# Designing a minibinder against a bacterial RNA-binding protein

Target, a bacterial RNA-binding protein or one domain of it: MSRHFFIDAYNVIRSSDRLSLGPLDQQREKLLSFVEYVLASGSSRTAATIVFDGKPGRFLPRPRPRIRIIFSVDKDADTILKNLIDDLRYPQTAVVVTNDRAIQKWVRGAKASVLSCKEFLSIKKKTSPAQPSDKIDPMAANTITKDLEKIWLKKK

Starting binder: SILSETVSFVQEGDLVVIDVRRIRRRRDGSIVLVYDSPYFTLRDYRRAKRSGRLERFIRRYERYLRRAFGGRESFRDYLERLD

This is the structural model for those sequences.
């Protein structure tokens, strides 16, 4: 049975002095690189979904296999995490990463597993990670920015 | 519902990664940005071809392959040039 990490992104970042250093976009990139490192040490079926509260701003992550990224523009990562777990066919394969005790209790009640942020950040890989190129298609980046502007204008 | 979607691709070593970025409206009306990265491994090309896994990948992601590669024939041609 494959494992899937569901990560409360800012909860993990805030728990780590190393990850919380520097500007927000650097904090986000460090978390993504660490998750990529964790997945490289597991089976090829291991995957992750990372949920960030709030807007992405100008942050443009490169595509990473087996990593889904969700930005909760309305700042409600807890609701997204709970909905993601409720939608699972096999919640026993899910591991939710958070220090929030209310969410941990809810997750265990939903028959999924929990890792604290410290436990998750202590996962080791046998080899040092090699980081892929940070190439991003400029046309794709510009299109997303324009679409967000259109959506925000319609909400007026 | 999906409000906007962009599709491109990148190759990193043996991986072809399809870069899908979606803006979605959730049932409660809130907006989310979803970044998804379907992928195919070139190392397994001949095994995937024999087992039908390549054809299942093409069927599953045909919409994205059309946008990223111009269609299923262009994607197959791309893979054959790399083999």
């Amino acid at each position: 049975m494959s494992r899937h990490f569901f990560i409360d992104a800012y909860n993990v970042i805030r728990s780590s002095d190393r990850l919380s250093l520097g500007p927000l976009d650097q904090q986000r990139e460090k978390l993504l690189s660490f998750v990529e490192y964790v997945l490289a040490s597991g089976s090829s079926r291991t995957a992750a979904t990372i949920v960030f509260d709030g807007k992405p701003g100008r942050f443009l992550p490169r595509p990473r296999p087996r990593i889904r990224i969700i930005f909760s523009v309305d700042k409600d990562a807890d609701t997204i995490l709970k909905n993601l777990i409720d939608d699972l066919r096999y919640p026993q394969t899910a591991v939710v990463v958070t220090n929030d005790r209310a969410i941990q209790k809810w997750v265990r009640g939903a028959k999924a597993s929990v890792l604290s942020c410290k436990e998750f950040l202590s996962i080791k890989k046998k080899t040092s990670p090699a980081q892929p190129s940070d190439k991003i298609d400029p046309m794709a980046a510009n299109t997303i920015t324009k679409d967000l502007e259109k959506i925000w204008l319609k909400k007026k | 519902s999906i409000l906007s979607e962009t599709v491109s691709f990148v190759q990193e070593g043996d991986l072809v990664v399809i870069d899908v970025r979606r803006i979605r409206r959730r049932r409660d009306g809130s907006i989310v940005l979803v970044y998804d990265s379907p992928y195919f491994t070139l190392r397994d090309y001949r095994r995937a071809k024999r087992s039908g896994r390549l054809e299942r990948f093409i069927r599953r992601y045909e919409r994205y392959l059309r946008r990223a590669f111009g269609g299923r024939e262009s994607f197959r041609d791309y893979l054959e040039r790399l083999d």

All structures and binding effects here came from computation, not experiment.

## 1. R26L and L33I

With R26L and L33I, the binder was expected to bind far more tightly. On its second strand, R26 had lain against target I80, which leucine only grazed. On the third, I33 kept the backbone hydrogen bond to target F71 and the contact with P56, but its side chain moved from F71 to V73, a nonpolar partner suited to isoleucine.

The pose shifted: binder V7 and I18 reached target W152, binder D28 formed a salt bridge with target K75, and binder R21 lost its hydrogen bond to target P61. Neither mutation could be credited alone. This mutant became the working design.

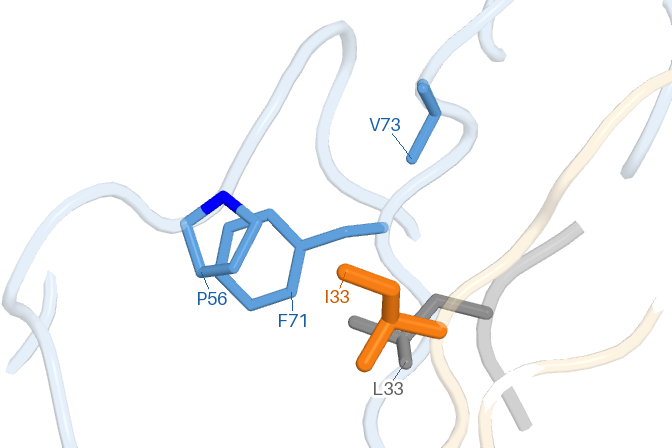
L33I near target P56, F71 and V73, with the old binder overlaid on the new pose and the old side chain gray, the new orange and target residues blue. These views use one predicted model apiece and draw its polar contacts as dashes; only those that persist from model to model count as bonds in the text.

## 2. Q11R, V17I and S37A

With Q11R, V17I and S37A, computed binding came out stronger than for the working design. Position 11 had no steady target contact either way, and I17, like valine, rested on target P63 and P65. In the loop after the third strand, A37 stayed against target P63 and R64 but gave up serine's hydrogen bond to the R64 backbone.

Nonpolar side chains plausibly suited this proline-rich patch, although the pose also shifted and the contacts with target W152 made by V7 and I18 disappeared. All three mutations were carried forward.

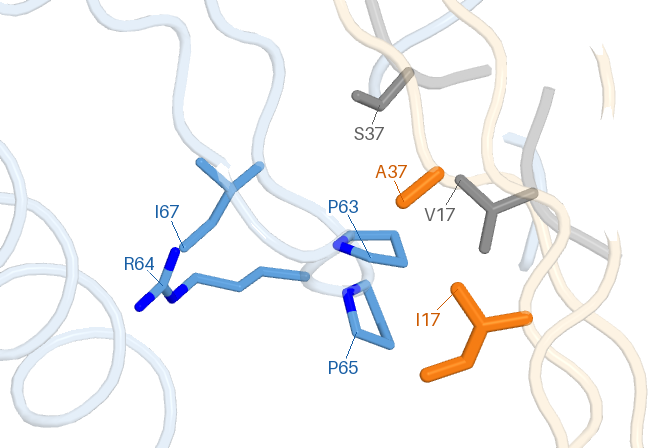
S37A and V17I beside target P63, R64, P65 and I67.

## 3. L15Q and L26G

For L15Q with L26G, predicted binding deteriorated. Position 15 brushed target P65 before and after. L26, now modelled against target W152, lost that contact as glycine, and binder V32 left target I70 and S72 as the pose moved. Glycine may have loosened the second strand, but L15Q could also have contributed. Neither was kept.

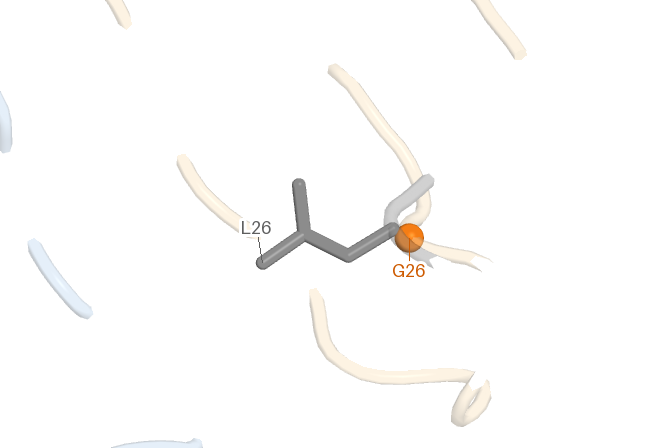
L26G, with the old binder overlaid on the new pose and no target residue near enough to draw.

## 4. R27E, V32A and A37M

Modeling suggested that, upon R27E, V32A and A37M, the binder lost much of its affinity. E27 dropped the loop's faint contact with target K154 and K155. Alanine only skimmed the target strand where V32 had covered I70 and S72. M37 still met target P63 and R64, but the pose shifted. Lost packing at 32 or crowding at 37 could explain the result, and the mutant was discarded.

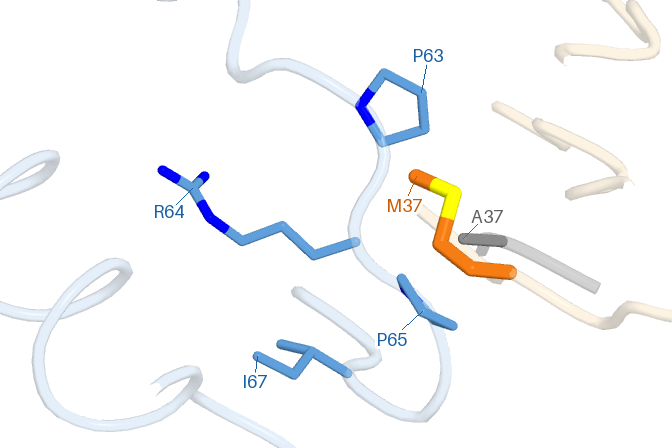
A37M beside target P63, R64, P65 and I67.

## 5. S30Q and A37Q

The S30Q/A37Q mutant was predicted to be far less able to bind. Q30 traded serine's contact with target K75 for glancing ones nearby, while Q37 retained alanine's partners. Binder Y39 gained a hydrogen bond to target D137, but binder D36 lost packing on target R68. A second large side chain at 37, polar this time, hinted that size mattered there. The working design stood.

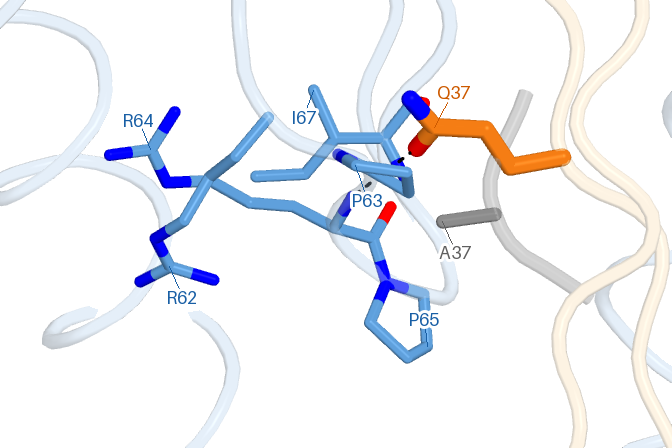
A37Q beside target R62, P63, R64, P65 and I67.

## 6. R24Y and P38A

With R24Y and P38A, the binder was modelled as binding far more loosely. Tyrosine could not preserve R24's salt bridge to target E149. Position 38 touched the target only lightly, moving from M139 and N142 to I144 and T145 as the pose shifted. The lost charge pair may have mattered, or proline may have braced the loop next to A37. Both mutations were dropped.

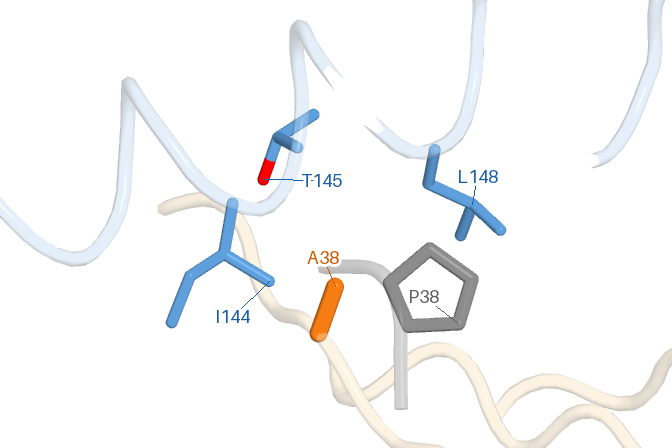
P38A near target I144, T145 and L148, with the old binder overlaid on the new pose.

## 7. R63Y and L65Y

With R63Y and L65Y, tighter binding was expected. Both positions lay in the binder's second helix, and neither steadily touched the target before or after. Binder R21 regained its hydrogen bond to the target P61 backbone. The tyrosines may have acted through the binder's own fold, since they made no contact that explained the gain. This became the working design.

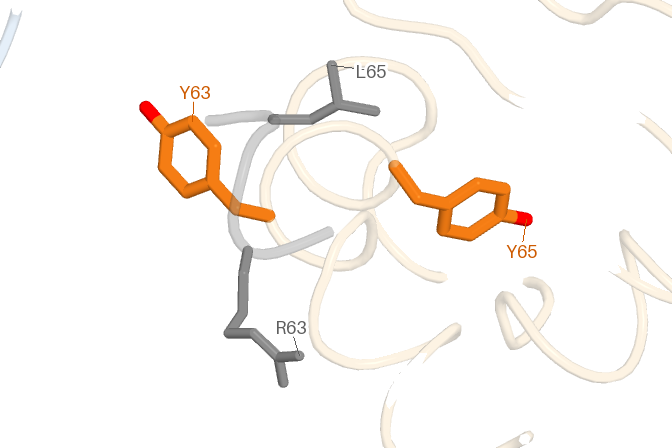
R63Y and L65Y, with no target residue near enough to draw.

## 8. L26E and A37L

With L26E and A37L, computed binding came out far weaker. L26 had only grazed target I80 and K156, and A37 had sat against P63 and R64. The mutant could not be placed reliably on the target, so its contacts were unknown. Bulk at 37 was again a suspect, and neither mutation was kept.

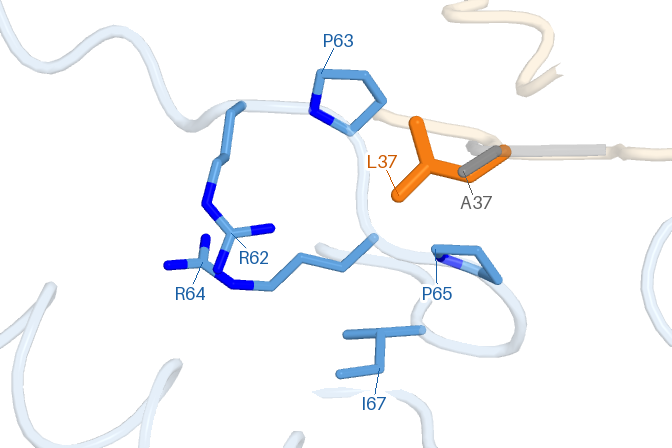
A37L near target R62, P63, R64, P65 and I67, with the mutant overlaid on the earlier design's pose.

## 9. I33V and R60K

For I33V with R60K, predicted binding was essentially unchanged. The shorter V33 lost target V73 but kept P56 and the backbone bond to F71. In the second helix, K60 gave up arginine's packing and hydrogen bond with target M139. These lost contacts appeared dispensable. The working design stayed.

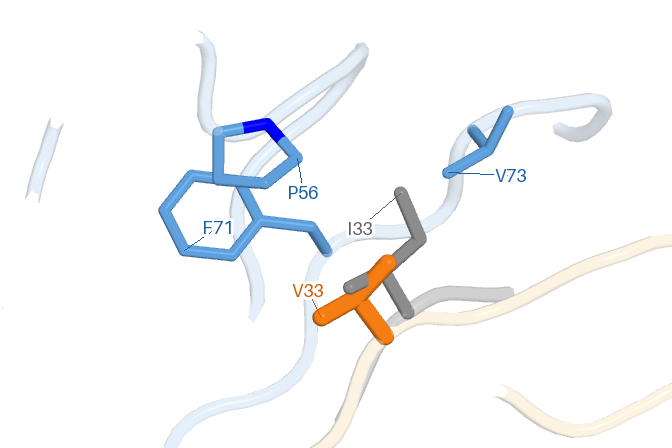
I33V beside target P56, F71 and V73.

## 10. D36Y and R60Y

Modeling suggested that the binder retained its affinity upon D36Y and R60Y. At the end of the third strand, D36 had formed a salt bridge with target R68 while sitting near the like-charged E149. Tyrosine still lay against R68 and hydrogen-bonded to E149, perhaps offsetting the lost bridge. Y60 kept the interactions with target M139 and added N142. Neither was adopted.

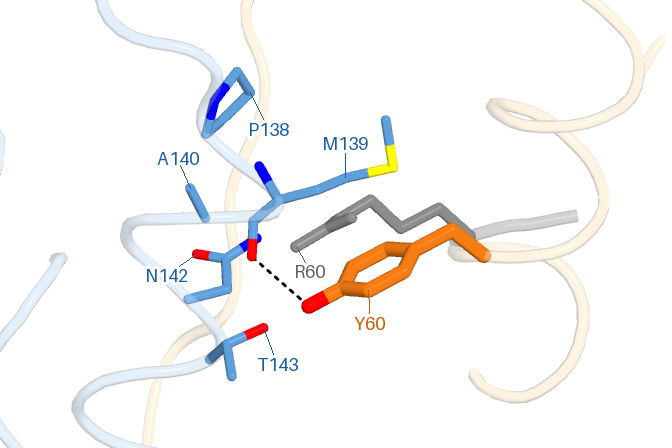
R60Y beside target P138, M139, A140, N142 and T143.

## 11. I31H and Y35N

The I31H/Y35N mutant was predicted to be about as able to bind as the working design. H31 lost isoleucine's packing on target V73 and backbone bond to D74. N35 lost the ring's contacts with target P61, I69 and F71, but kept the backbone bond to I69. Pairing of the central strands seemed to matter more than these side chains. Nothing was carried forward.

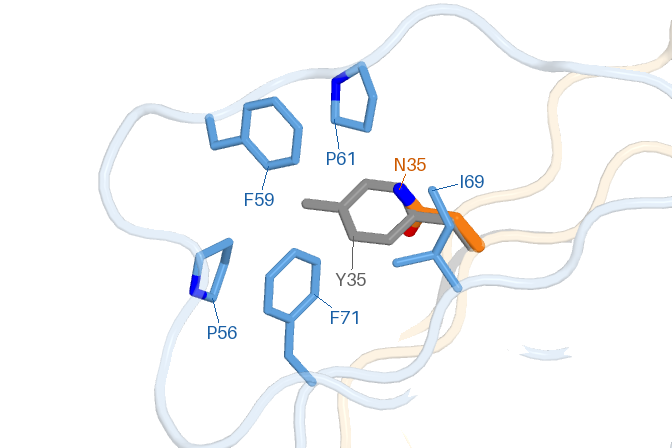
Y35N near target P56, F59, P61, I69 and F71.

## 12. L26E and Y35I

With L26E and Y35I, the binder was modelled as binding much like the working design. E26 lay against target W152, while I35 kept target P61 and the backbone bond to I69. Glutamate was thus tolerated at 26, pointing to A37L as the likelier problem in mutant 8. The working design was retained.

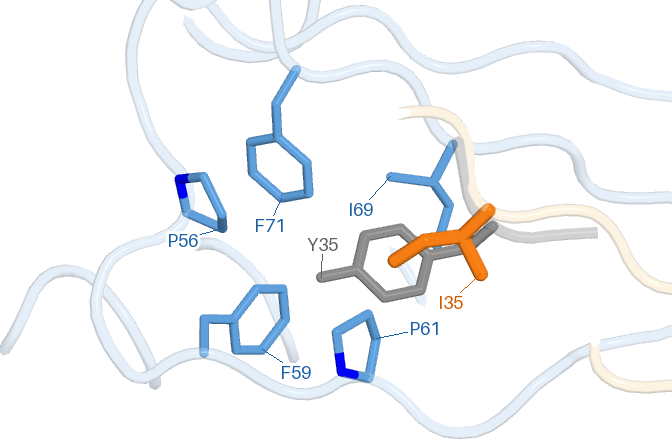
Y35I near target P56, F59, P61, I69 and F71.

## 13. V32I and R60L

With V32I and R60L, binding was expected to be about as tight. I32 kept target I70 and reached S72, consistent with a site suited to branched nonpolar residues. L60 still leaned on target M139 but could not hydrogen-bond to it. Neither was kept.

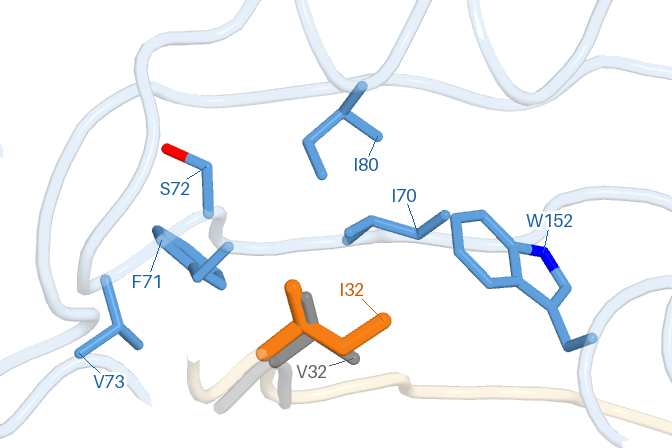
V32I near target I70, F71, S72, V73, I80 and W152.

## 14. I31V and R60Q

With I31V and R60Q, computed binding came out about equal to the working design's. V31 merely brushed target S72, V73 and D74, and Q60 let go of target M139. Both binder positions again looked permissive, and the mutant was set aside.

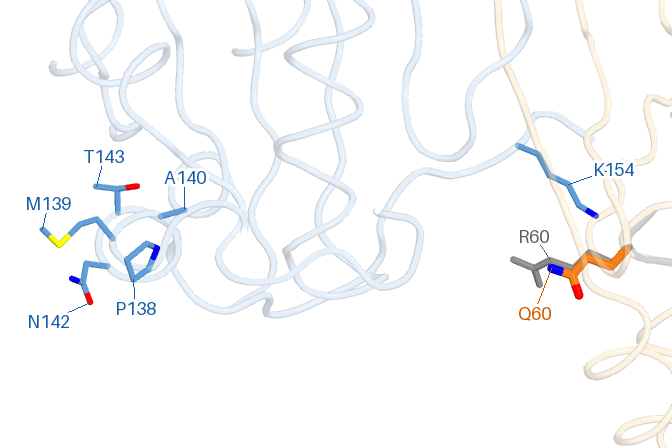
R60Q near target P138, M139, A140, N142 and T143.

## 15. R24K, L26V and I33L

For R24K, L26V and I33L together, predicted binding held steady. Positions 24 and 26 lost contacts that were by now faint. L33 kept target P56 and the backbone bond to F71, exchanging V73 for L148. The pose shifted, bringing binder L3 and S4 onto target I151 and D147. Tolerance of the original leucine hinted that removing R26 had mattered more in mutant 1. The working design stood.

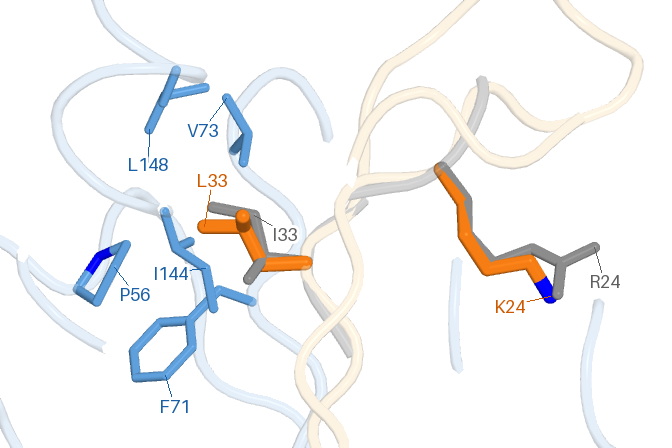
I33L and R24K with target P56, F71, V73, I144 and L148, the old binder overlaid on the new pose.

## 16. L26V, I33V and A37I

Modeling suggested a large loss of affinity upon L26V, I33V and A37I. V26 had no steady partner, V33 lost target V73, and I37 added target P65 to P63 and R64. Both valines had been tolerated in other mutants, so bulk at 37 was the likeliest cause despite the added contact. The mutant was discarded.

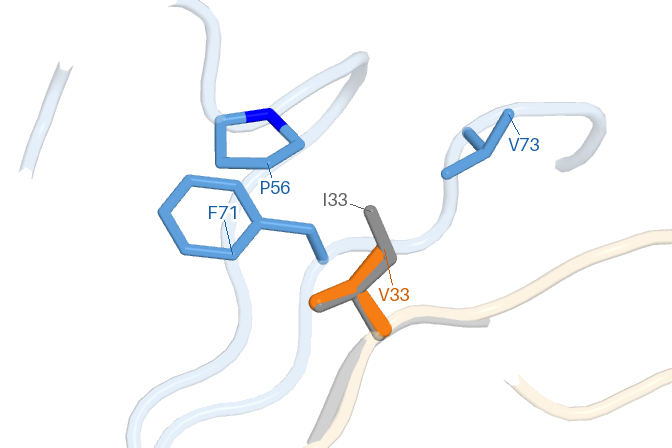
I33V beside target P56, F71 and V73.

## 17. L26E, I31T and R60I

The L26E/I31T/R60I mutant was predicted to bind about as well as the working design. E26 made no steady contact, and T31 lost target V73 but kept the backbone bond to D74. I60 rested on target M139 and T145 without a hydrogen bond. In a shifted pose, new contacts with target I144 and L148 may have compensated. None was adopted.

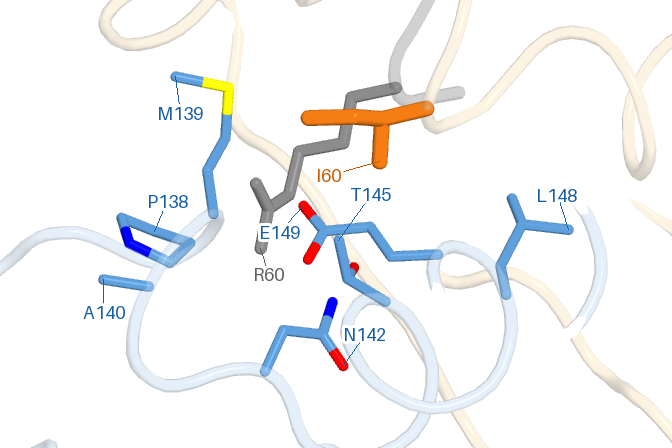
R60I near target M139, N142, T145, L148 and E149.

## 18. I17T, R25L and A37Q

With I17T, R25L and A37Q, the binder was modelled as binding far more loosely. The smaller, polar T17 kept target P63 but lost P65, and position 25 had no steady contact either way. Q37 met target P63 and R64 in a shifted pose. The result echoed mutant 5, though T17 may have shared the blame. All three were dropped.

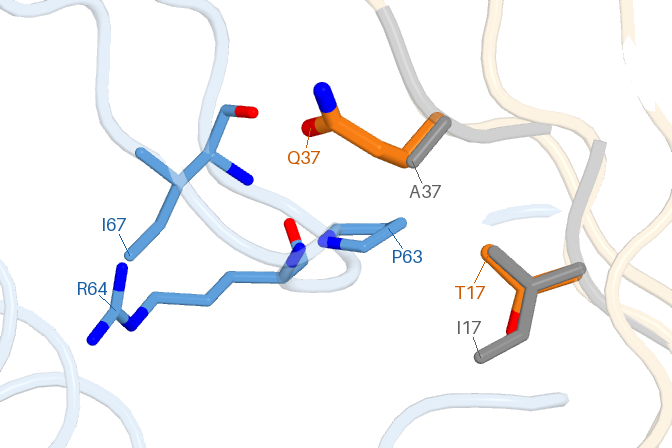
A37Q and I17T near target P63, R64 and I67, with the old binder overlaid on the new pose.

## 19. R22K, D36G and D44Q

With R22K, D36G and D44Q, weaker binding was expected. K22 lost arginine's salt bridge to target E149, G36 lost all contact with target R68, and Q44, in the first helix, left target P138. Any of these could have contributed. Unlike tyrosine, glycine at 36 offered nothing in place of the salt bridge. The mutant was not kept.

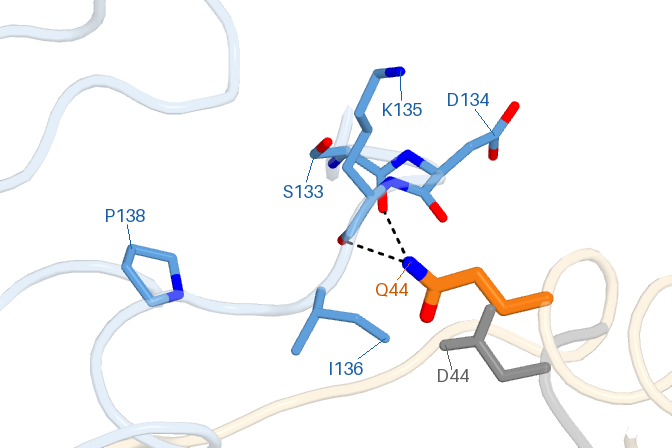
D44Q near target S133, D134, K135, I136 and P138.

## What the predictions favored

Mutant 7 was the best overall, carrying Q11R, V17I, R26L, L33I, S37A, R63Y and L65Y. It was predicted to bind far better than the start, with a confidently modelled interface.

Final binder: SILSETVSFVREGDLVIIDVRRIRRLRDGSIVIVYDAPYFTLRDYRRAKRSGRLERFIRRYEYYYRRAFGGRESFRDYLERLD

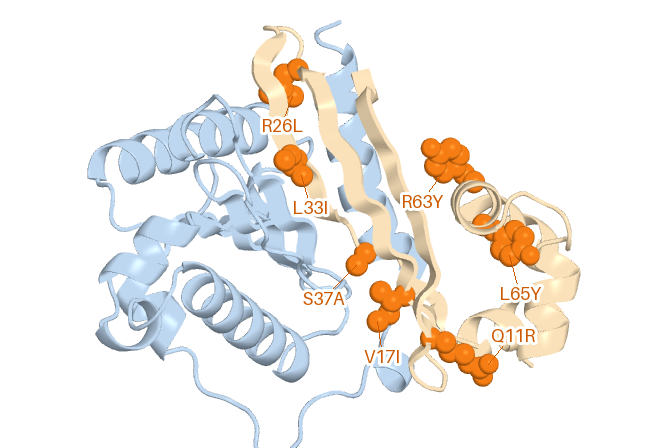
The final complex, with the target pale blue, the binder pale orange and side chains that differ from the start as orange spheres.

The predictions favored a binder strand paired with the target's, through backbone bonds from binder 33 to target F71 and from 35 to I69. Valine or isoleucine suited 32, over target I70, and isoleucine, valine or leucine suited 33, against P56. Positions 31, 35 and 60 accepted varied side chains, as did 26, although the best designs had neither arginine nor glycine there.

At the target's P63–P65 loop, the predictions favored nonpolar I17 and a small residue at 37. Every replacement of A37 with something larger came with a steep predicted loss, though always alongside other mutations, making bulk there the clearest thing to avoid.

Around this core, the best design paired binder R22 with target E149, D28 with K75, and D36 with R68, where tyrosine also served. It also kept P38 and the tyrosines at 63 and 65. More tentatively, the predictions argued against stripping 32 or 36 down to alanine or glycine, or removing several peripheral contacts at once.